Shaping a nanobody against a major intrinsic protein

The target is a major intrinsic protein from a viral metagenome: MDGQITLPMKLGVEFVGTIFFLSVIVSTGNWAAIGGALALCAFLGGGISGGHFNPAVTFMFYMKDTIPLTDAGLYVVAQLAGAAVALAAYQNLVVKRIANSR

The starting binder is a nanobody, numbered sequentially along its chain: EVQLLESGGGLVQAGDSLRLSCAASGRTKYKYTMGWFRQAPGKEREFVAAINWEGGIIYYADSVKGRFTISRDNAKNTVYLQMNSLKPEDTAIYYCAAAYDSSIFGYINEYNAQYWGQGTQVTVSS

Backbone model:
Amino acid sequence: MDGQITLPMKLGVEFVGTIFFLSVIVSTGNWAAIGGALALCAFLGGGISGGHFNPAVTFMFYMKDTIPLTDAGLYVVAQLAGAAVALAAYQNLVVKRIANSR
Amino acid sequence: EVQLLESGGGLVQAGDSLRLSCAASGRTKYKYTMGWFRQAPGKEREFVAAINWEGGIIYYADSVKGRFTISRDNAKNTVYLQMNSLKPEDTAIYYCAAAYDSSIFGYINEYNAQYWGQGTQVTVSS
Repeated sequence: MDGQITLPMKLGVEFVGTIFFLSVIVSTGNWAAIGGALALCAFLGGGISGGHFNPAVTFMFYMKDTIPLTDAGLYVVAQLAGAAVALAAYQNLVVKRIANSR
Repeated sequence: EVQLLESGGGLVQAGDSLRLSCAASGRTKYKYTMGWFRQAPGKEREFVAAINWEGGIIYYADSVKGRFTISRDNAKNTVYLQMNSLKPEDTAIYYCAAAYDSSIFGYINEYNAQYWGQGTQVTVSS
């Protein structure tokens, strides 16, 4: 009823979730942390966006005829944008801090 | 878009069975997860059962588990709810709902449902 989930909300979840998930990948390299990060994204955001967080997952659902091409394309864009943000954040917040502390 | 039409509701006595149907029409080229929800007078709408497109993932609310069975016939674009051993507390308006079957969990909730039917009344007298 109220609180209907819209496409921008789904894209926001895919974007933010992908930032978090990939930030854990690049900053920790730890299989338990990486798996836990994905599990948390799926738990918190899966009921909103479907919990893809990966262009390959989105492509699979497109091939299953369960998501329109336009939505799938926007999902992929949000996920790739999230990846770029995650890497940029890591480079500016972590790598620069290490360099400056020397 | 997609229209959902529930049927099969009515007045029955406790212990009786009733079968609800939900026919989908319109642009049905996409595969949907389908579900049933119900709303008793003065209460919030609650989840009853859901089934994914292939029928391999099925969820039931604890209050109906073992008594209700959800099934679907994709050739007819119809989902069914077989309600056995009905109780007075099952009295409610029953709503059919649909969402794209694009969730990794294959579930539907009140917030991700894209289409809703108008509802069908089920009344169980003692």

The site takes in the target's N-terminus, a glycine-rich stretch from Gly46 to His52, and the region from Phe61 to Pro68. The binder meets it mainly through its CDR3 loop, with help from CDR1. All structures and binding effects here are computed estimates that experiments would need to confirm. Each round mutates the current lead, the best design so far.

How does N112T affect recognition of the target? Predicted recognition improves. In CDR3, Asn112 only grazes the target's Ile5 and Gly47, whereas Thr112 rests against Ile5. Threonine's methyl group probably suits this nonpolar neighbour better than an amide does. This variant becomes the current lead.

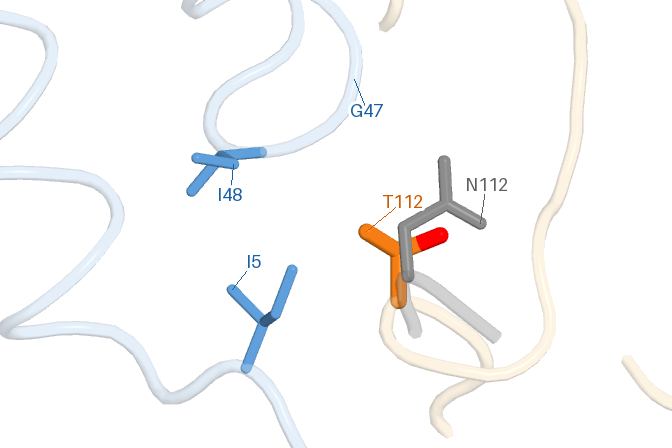
N112T near target Ile5, Gly47 and Ile48, with the old side chain gray, the new one orange and target residues blue. Only one of the repeated predictions is pictured each time, with dashes for its possible hydrogen bonds; the discussion ignores those that don't recur across predictions.

Would you agree that Y107V/N109D makes a better binder? The prediction disagrees: it binds far worse. Tyr107 and Asn109 in CDR3 both hydrogen-bond to the backbone of target Gly47, and the variant cannot be placed reliably. Neither new side chain would normally donate a hydrogen bond, which may matter. Both mutations are dropped.

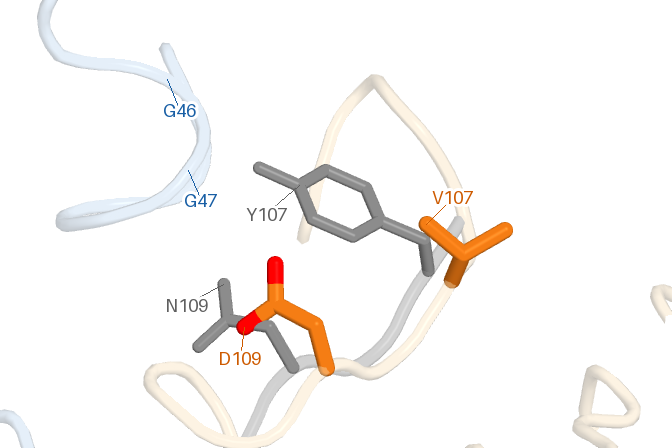
Y107V/N109D near target Gly46 and Gly47.

Is complex formation favoured by E54L/S103T/Y107T? It is predicted to be disfavoured, so the lead stands. Leucine cannot make the salt bridge from CDR2's Glu54 to target Lys64, and Thr107 may be too short to reach Gly47. Ser103 only brushes target Gly46, Gly50 and Phe61. With the new binding mode uncertain, no single mutation can be blamed.

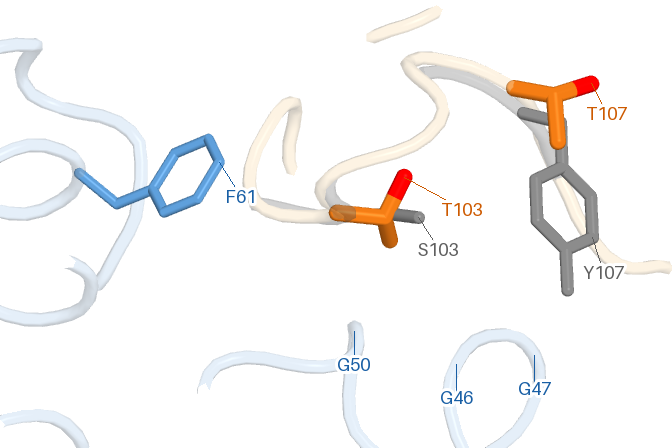
S103T and Y107T near target Gly46, Gly47, Gly50 and Phe61.

Does S102N/S103N/F105M help or hurt? In the model it helps, and all three CDR3 mutations are kept. Asn102 retains serine's contacts with target His52, Phe61 and Thr66 and adds a hydrogen bond to the Thr66 backbone. Asn103 hydrogen-bonds to the backbone of target Gly46 and lies against Gly50. Met105 touches target Ala42 and Gly46 as phenylalanine did, while binder Tyr30 loses touch with Ile67. The longer amides plausibly reach exposed backbone better than serine, though no mutation is tested alone.

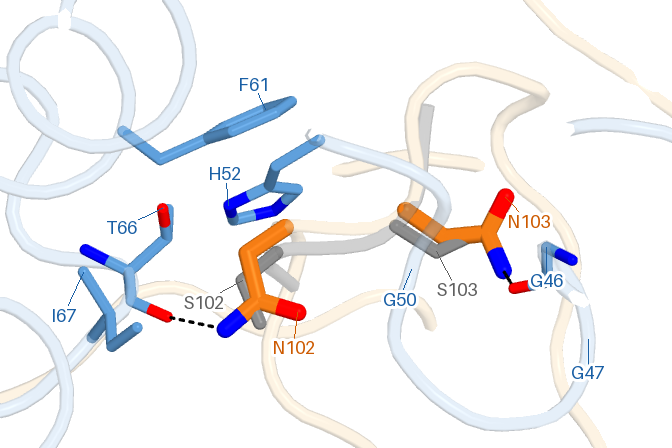
S102N and S103N near target Gly46, Gly50, His52, Phe61 and Thr66.

Would N102I/Y111G outcompete the current lead? No, it is expected to lose by a wide margin and is discarded. Ile102 gains contact with target Ile67 but gives up Phe61 and the hydrogen bond to Thr66's backbone. Gly111 keeps its backbone bond to target Ile5 but has no ring to lay against Gly3 and Ile5. Either loss could be costly.

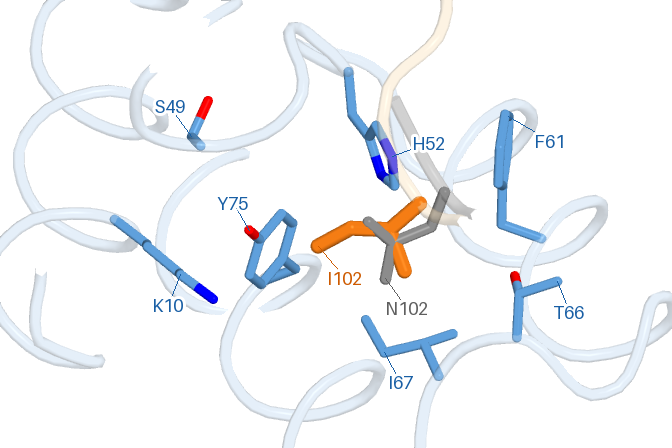
N102I near target His52, Phe61, Thr66 and Ile67.

Does K29P/Y100D/N102E compromise binding? Yes, severely in the prediction, which yields no dependable complex. Lys29 in CDR1 only skims target Asp65, but proline could constrain its loop. Asp100 replaces a ring that covers target Thr66 and Pro68, and Glu102 lacks asparagine's donor group. The lead is unchanged.

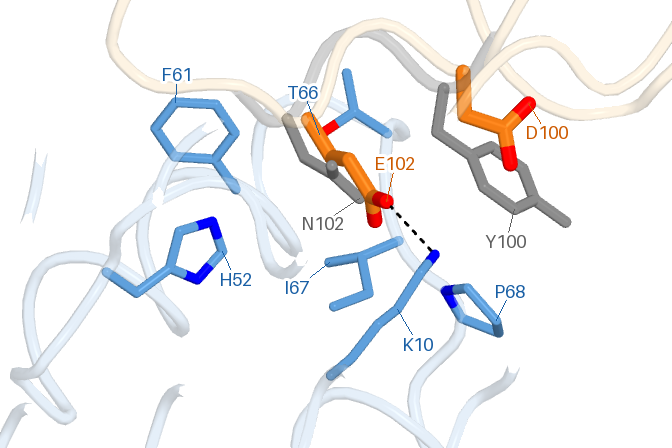
Y100D and N102E near target His52, Phe61, Thr66 and Pro68.

What does Y30S/Y111F do to recognition? Predicted recognition suffers greatly, and the pair is dropped. Serine removes the CDR1 ring resting on target Pro68, while Phe111 keeps the ring that meets Gly3 and Ile5 but lacks the hydroxyl. The variant's position is too uncertain to show which matters.

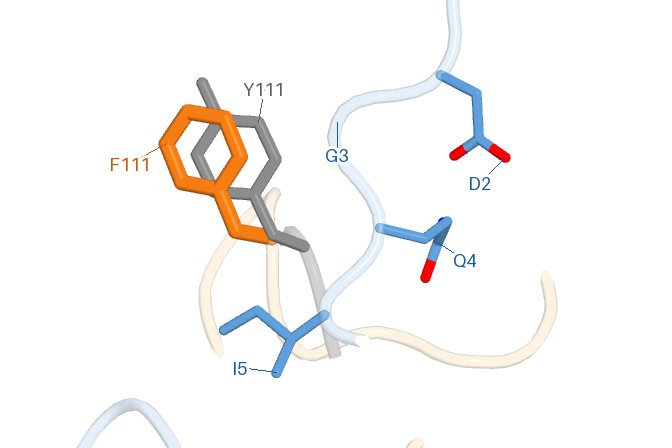
Y111F near target Asp2, Gly3, Gln4 and Ile5.

Is it fair to call Y100F/D101N a better binder? No, it is computed to bind far worse and is not kept. Tyr100 covers target Thr66 and Pro68, and Asp101 holds Thr66 through contact and a backbone hydrogen bond. Removing just a hydroxyl and a charge leaves no trustworthy model of the complex, which these contacts do not explain.

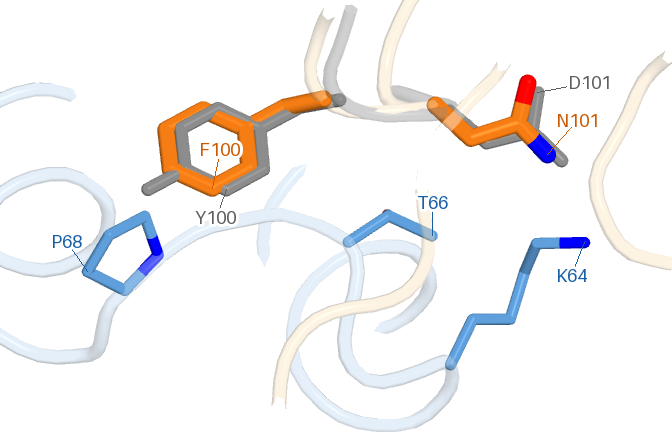
Y100F/D101N near target Lys64, Thr66 and Pro68.

Does N102K/M105Y/N109K favour or disfavour the complex? The calculation strongly disfavours it and finds no clear binding mode. Lysines replace Asn102, bonded to target His52 and Thr66, and Asn109, which here only grazes Ile5 and Gly47. Tyr105 puts a polar-tipped ring where methionine meets target Ala42 and Gly46. Crowding or added charge may be responsible, and the lead stays.

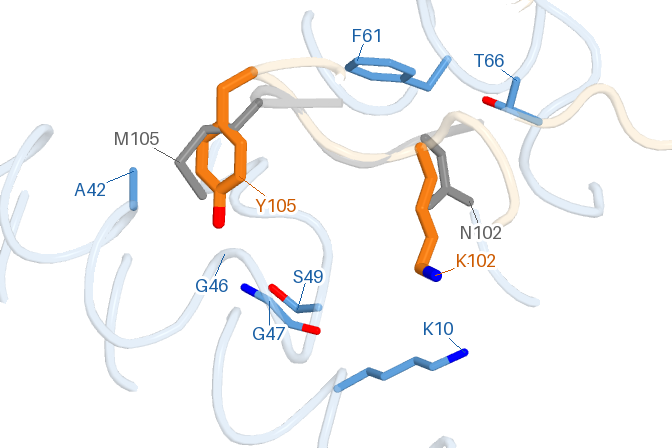
N102K and M105Y near target Ala42, Gly46, Phe61 and Thr66.

How would you rate N103Y? It is predicted to hurt badly and is set aside. Tyr103 spreads along the target from Gly46 to Gly50, trading the hydrogen bond to Gly46's backbone for one to Ile48's. Binder Tyr30 and Asn102 gain contact with Ile67, and Asn102 with His52, but Asn102 loses its bond to Thr66's backbone. The large ring seems to unsettle its neighbour, so broader contact need not mean a better fit.

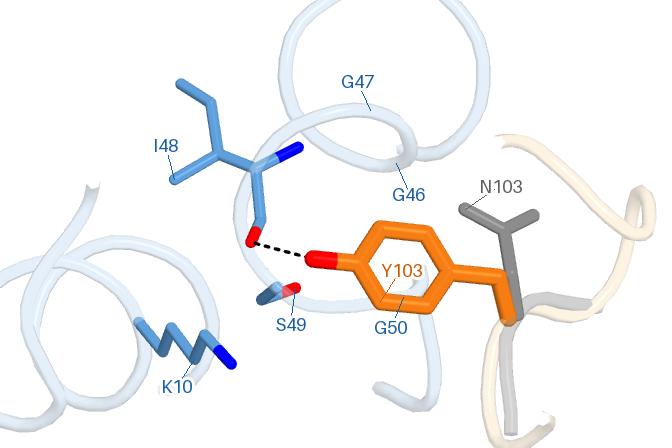
N103Y near target Gly46, Gly47, Ile48, Ser49 and Gly50.

Could Y30S alone outcompete the current lead? No, it is expected to fall far behind, so Tyr30 stays. Ser30 leaves target Pro68 and merely brushes Asp65. Binder Lys31 gains contact with Thr66 and Asp101 forms a salt bridge to Lys64, without making up the loss. The ring against proline appears important, and its removal could account for the Y30S/Y111F result too.

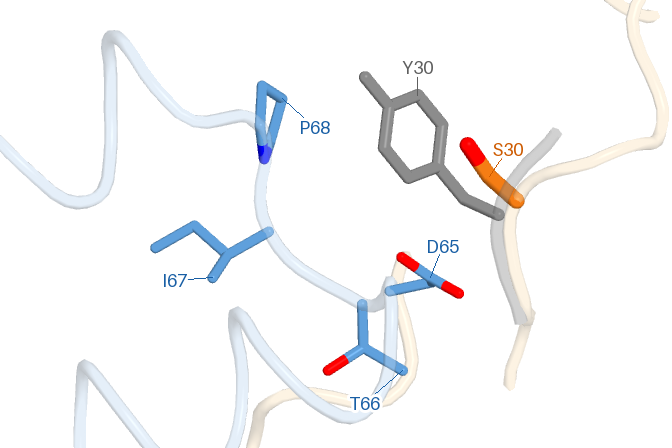
Y30S near target Asp65, Thr66, Ile67 and Pro68.

Is binding compromised by G56T/Y107H? No, it is a predicted improvement and becomes the current lead. Neither position 56 in CDR2 nor position 107 holds a steady target contact just before or after this change. Binder Asn109 does settle against Gly47, hinting at an indirect effect on loop shape, but the contacts leave the cause open.

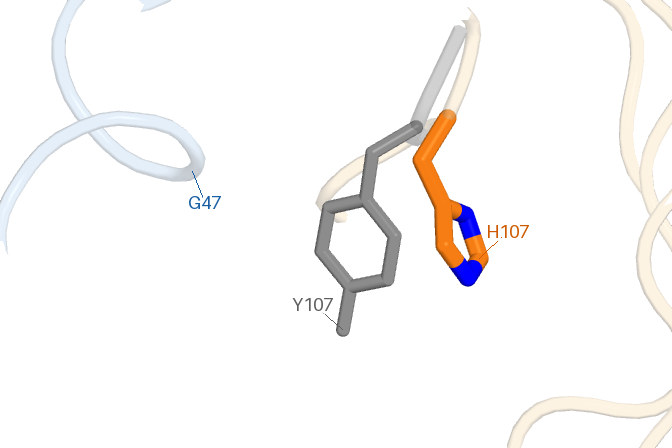
Y107H near target Gly47.

How does recognition respond to K31Q/D101H? It suffers heavily in the model, and neither mutation is kept. Gln31 retains its backbone bond to target Asp65 and adds a hydrogen bond to Lys64, while His101 preserves the Thr66 contacts. However, binder Tyr100 leaves Thr66, Asn102 loses its bond to that residue's backbone, and Met105 leaves Gly46. The cost seems to fall on other parts of CDR3.

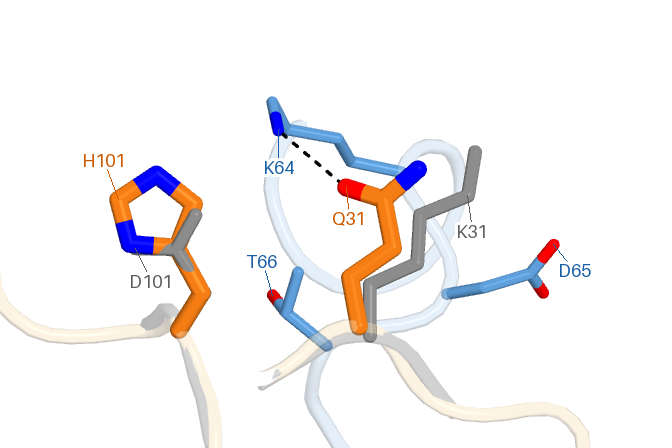
K31Q/D101H near target Lys64, Asp65 and Thr66.

Do you think Y100R is a better binder? It is predicted to bind worse, so the lead holds. Arg100 still touches target Thr66 and Pro68, but binder Asn102 again loses its hydrogen bond to Thr66's backbone. Tyrosine may support the local loop shape better than a flexible, charged chain.

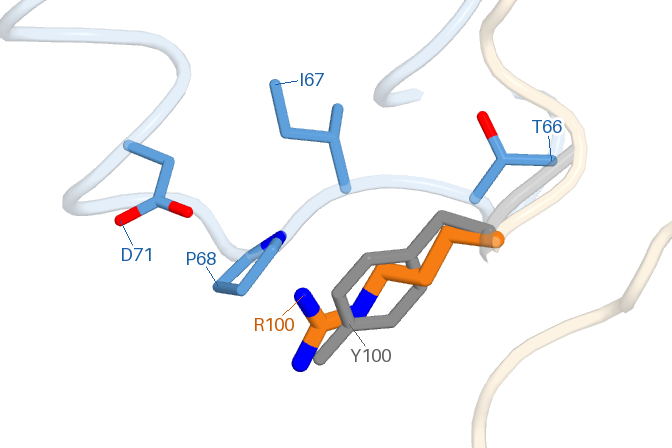
Y100R near target Thr66, Ile67, Pro68 and Asp71.

Is the complex favoured by Y100A/D101L/N102D? It is computed to be strongly disfavoured, with no reliable placement, and the variant is dropped. All three original residues contact target Thr66. Alanine removes the ring, leucine removes a charge, and aspartate keeps asparagine's shape without its donor group; any of these could contribute.

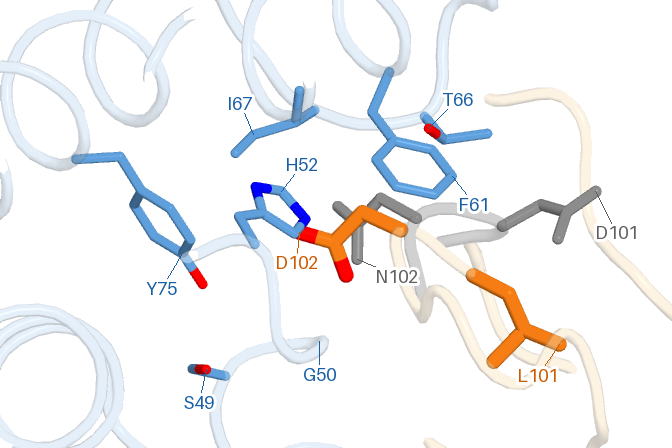
D101L and N102D near target His52, Phe61, Thr66 and Ile67.

Would K31Y/N102H/N109V help or hurt? It is predicted to hurt greatly, leaving the binding mode unresolved and the lead unchanged. Rings replace Lys31, whose backbone bonds to target Asp65, and Asn102, which sits against Phe61 and Thr66. Val109 has no polar group for the hydrogen bond Asn109 now makes to target Gly47. Their separate effects are unknown.

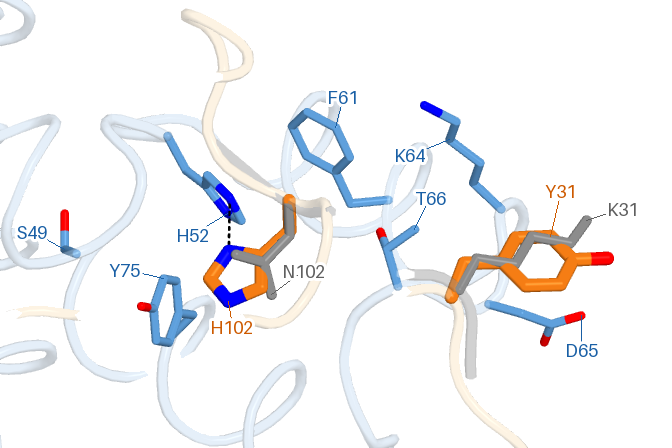
K31Y and N102H near target His52, Phe61, Asp65 and Thr66.

The best design overall carries G56T/S102N/S103N/F105M/Y107H/N112T and is predicted, with a confidently modelled interface, to bind far better than the start: EVQLLESGGGLVQAGDSLRLSCAASGRTKYKYTMGWFRQAPGKEREFVAAINWEGTIIYYADSVKGRFTISRDNAKNTVYLQMNSLKPEDTAIYYCAAAYDNNIMGHINEYTAQYWGQGTQVTVSS

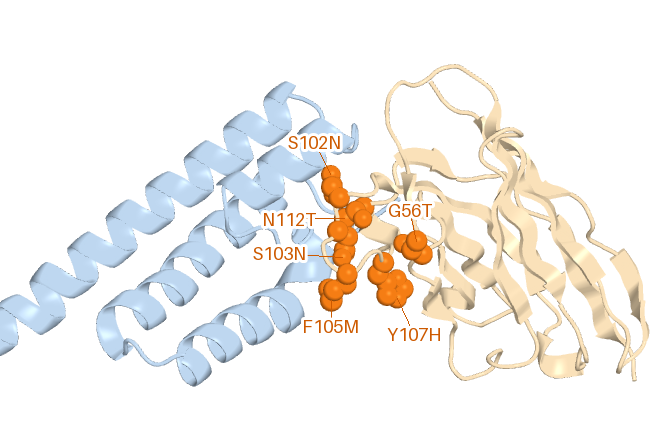
The final complex, with the target pale blue, the binder pale orange and side chains that differ from the start as orange spheres.

The predictions favour a binder that hydrogen-bonds to this target's exposed backbone. Binder Asn102, Asn103 and Asn109 reach target Thr66, Gly46 and Gly47, respectively, while the backbones of Lys31, Ile104 and Tyr111 pair with Asp65, Gly50 and Ile5. Around these bonds, the favoured design has tyrosines at 30 and 100 against target Pro68, Ile104 against Phe61, Met105 against Gly46, Tyr111 and Thr112 against Ile5, and Glu54 opposite Lys64.

The clearest things to avoid, each tested alone, are serine at binder position 30, tyrosine at 103 and arginine at 100. Every variant that replaces Asp101 or Asn102 also fares far worse, though always alongside other mutations. Above all, the predictions favour preserving the bond from Asn102 to target Thr66, whose loss repeatedly accompanies weaker modelled binding even when new contacts appear.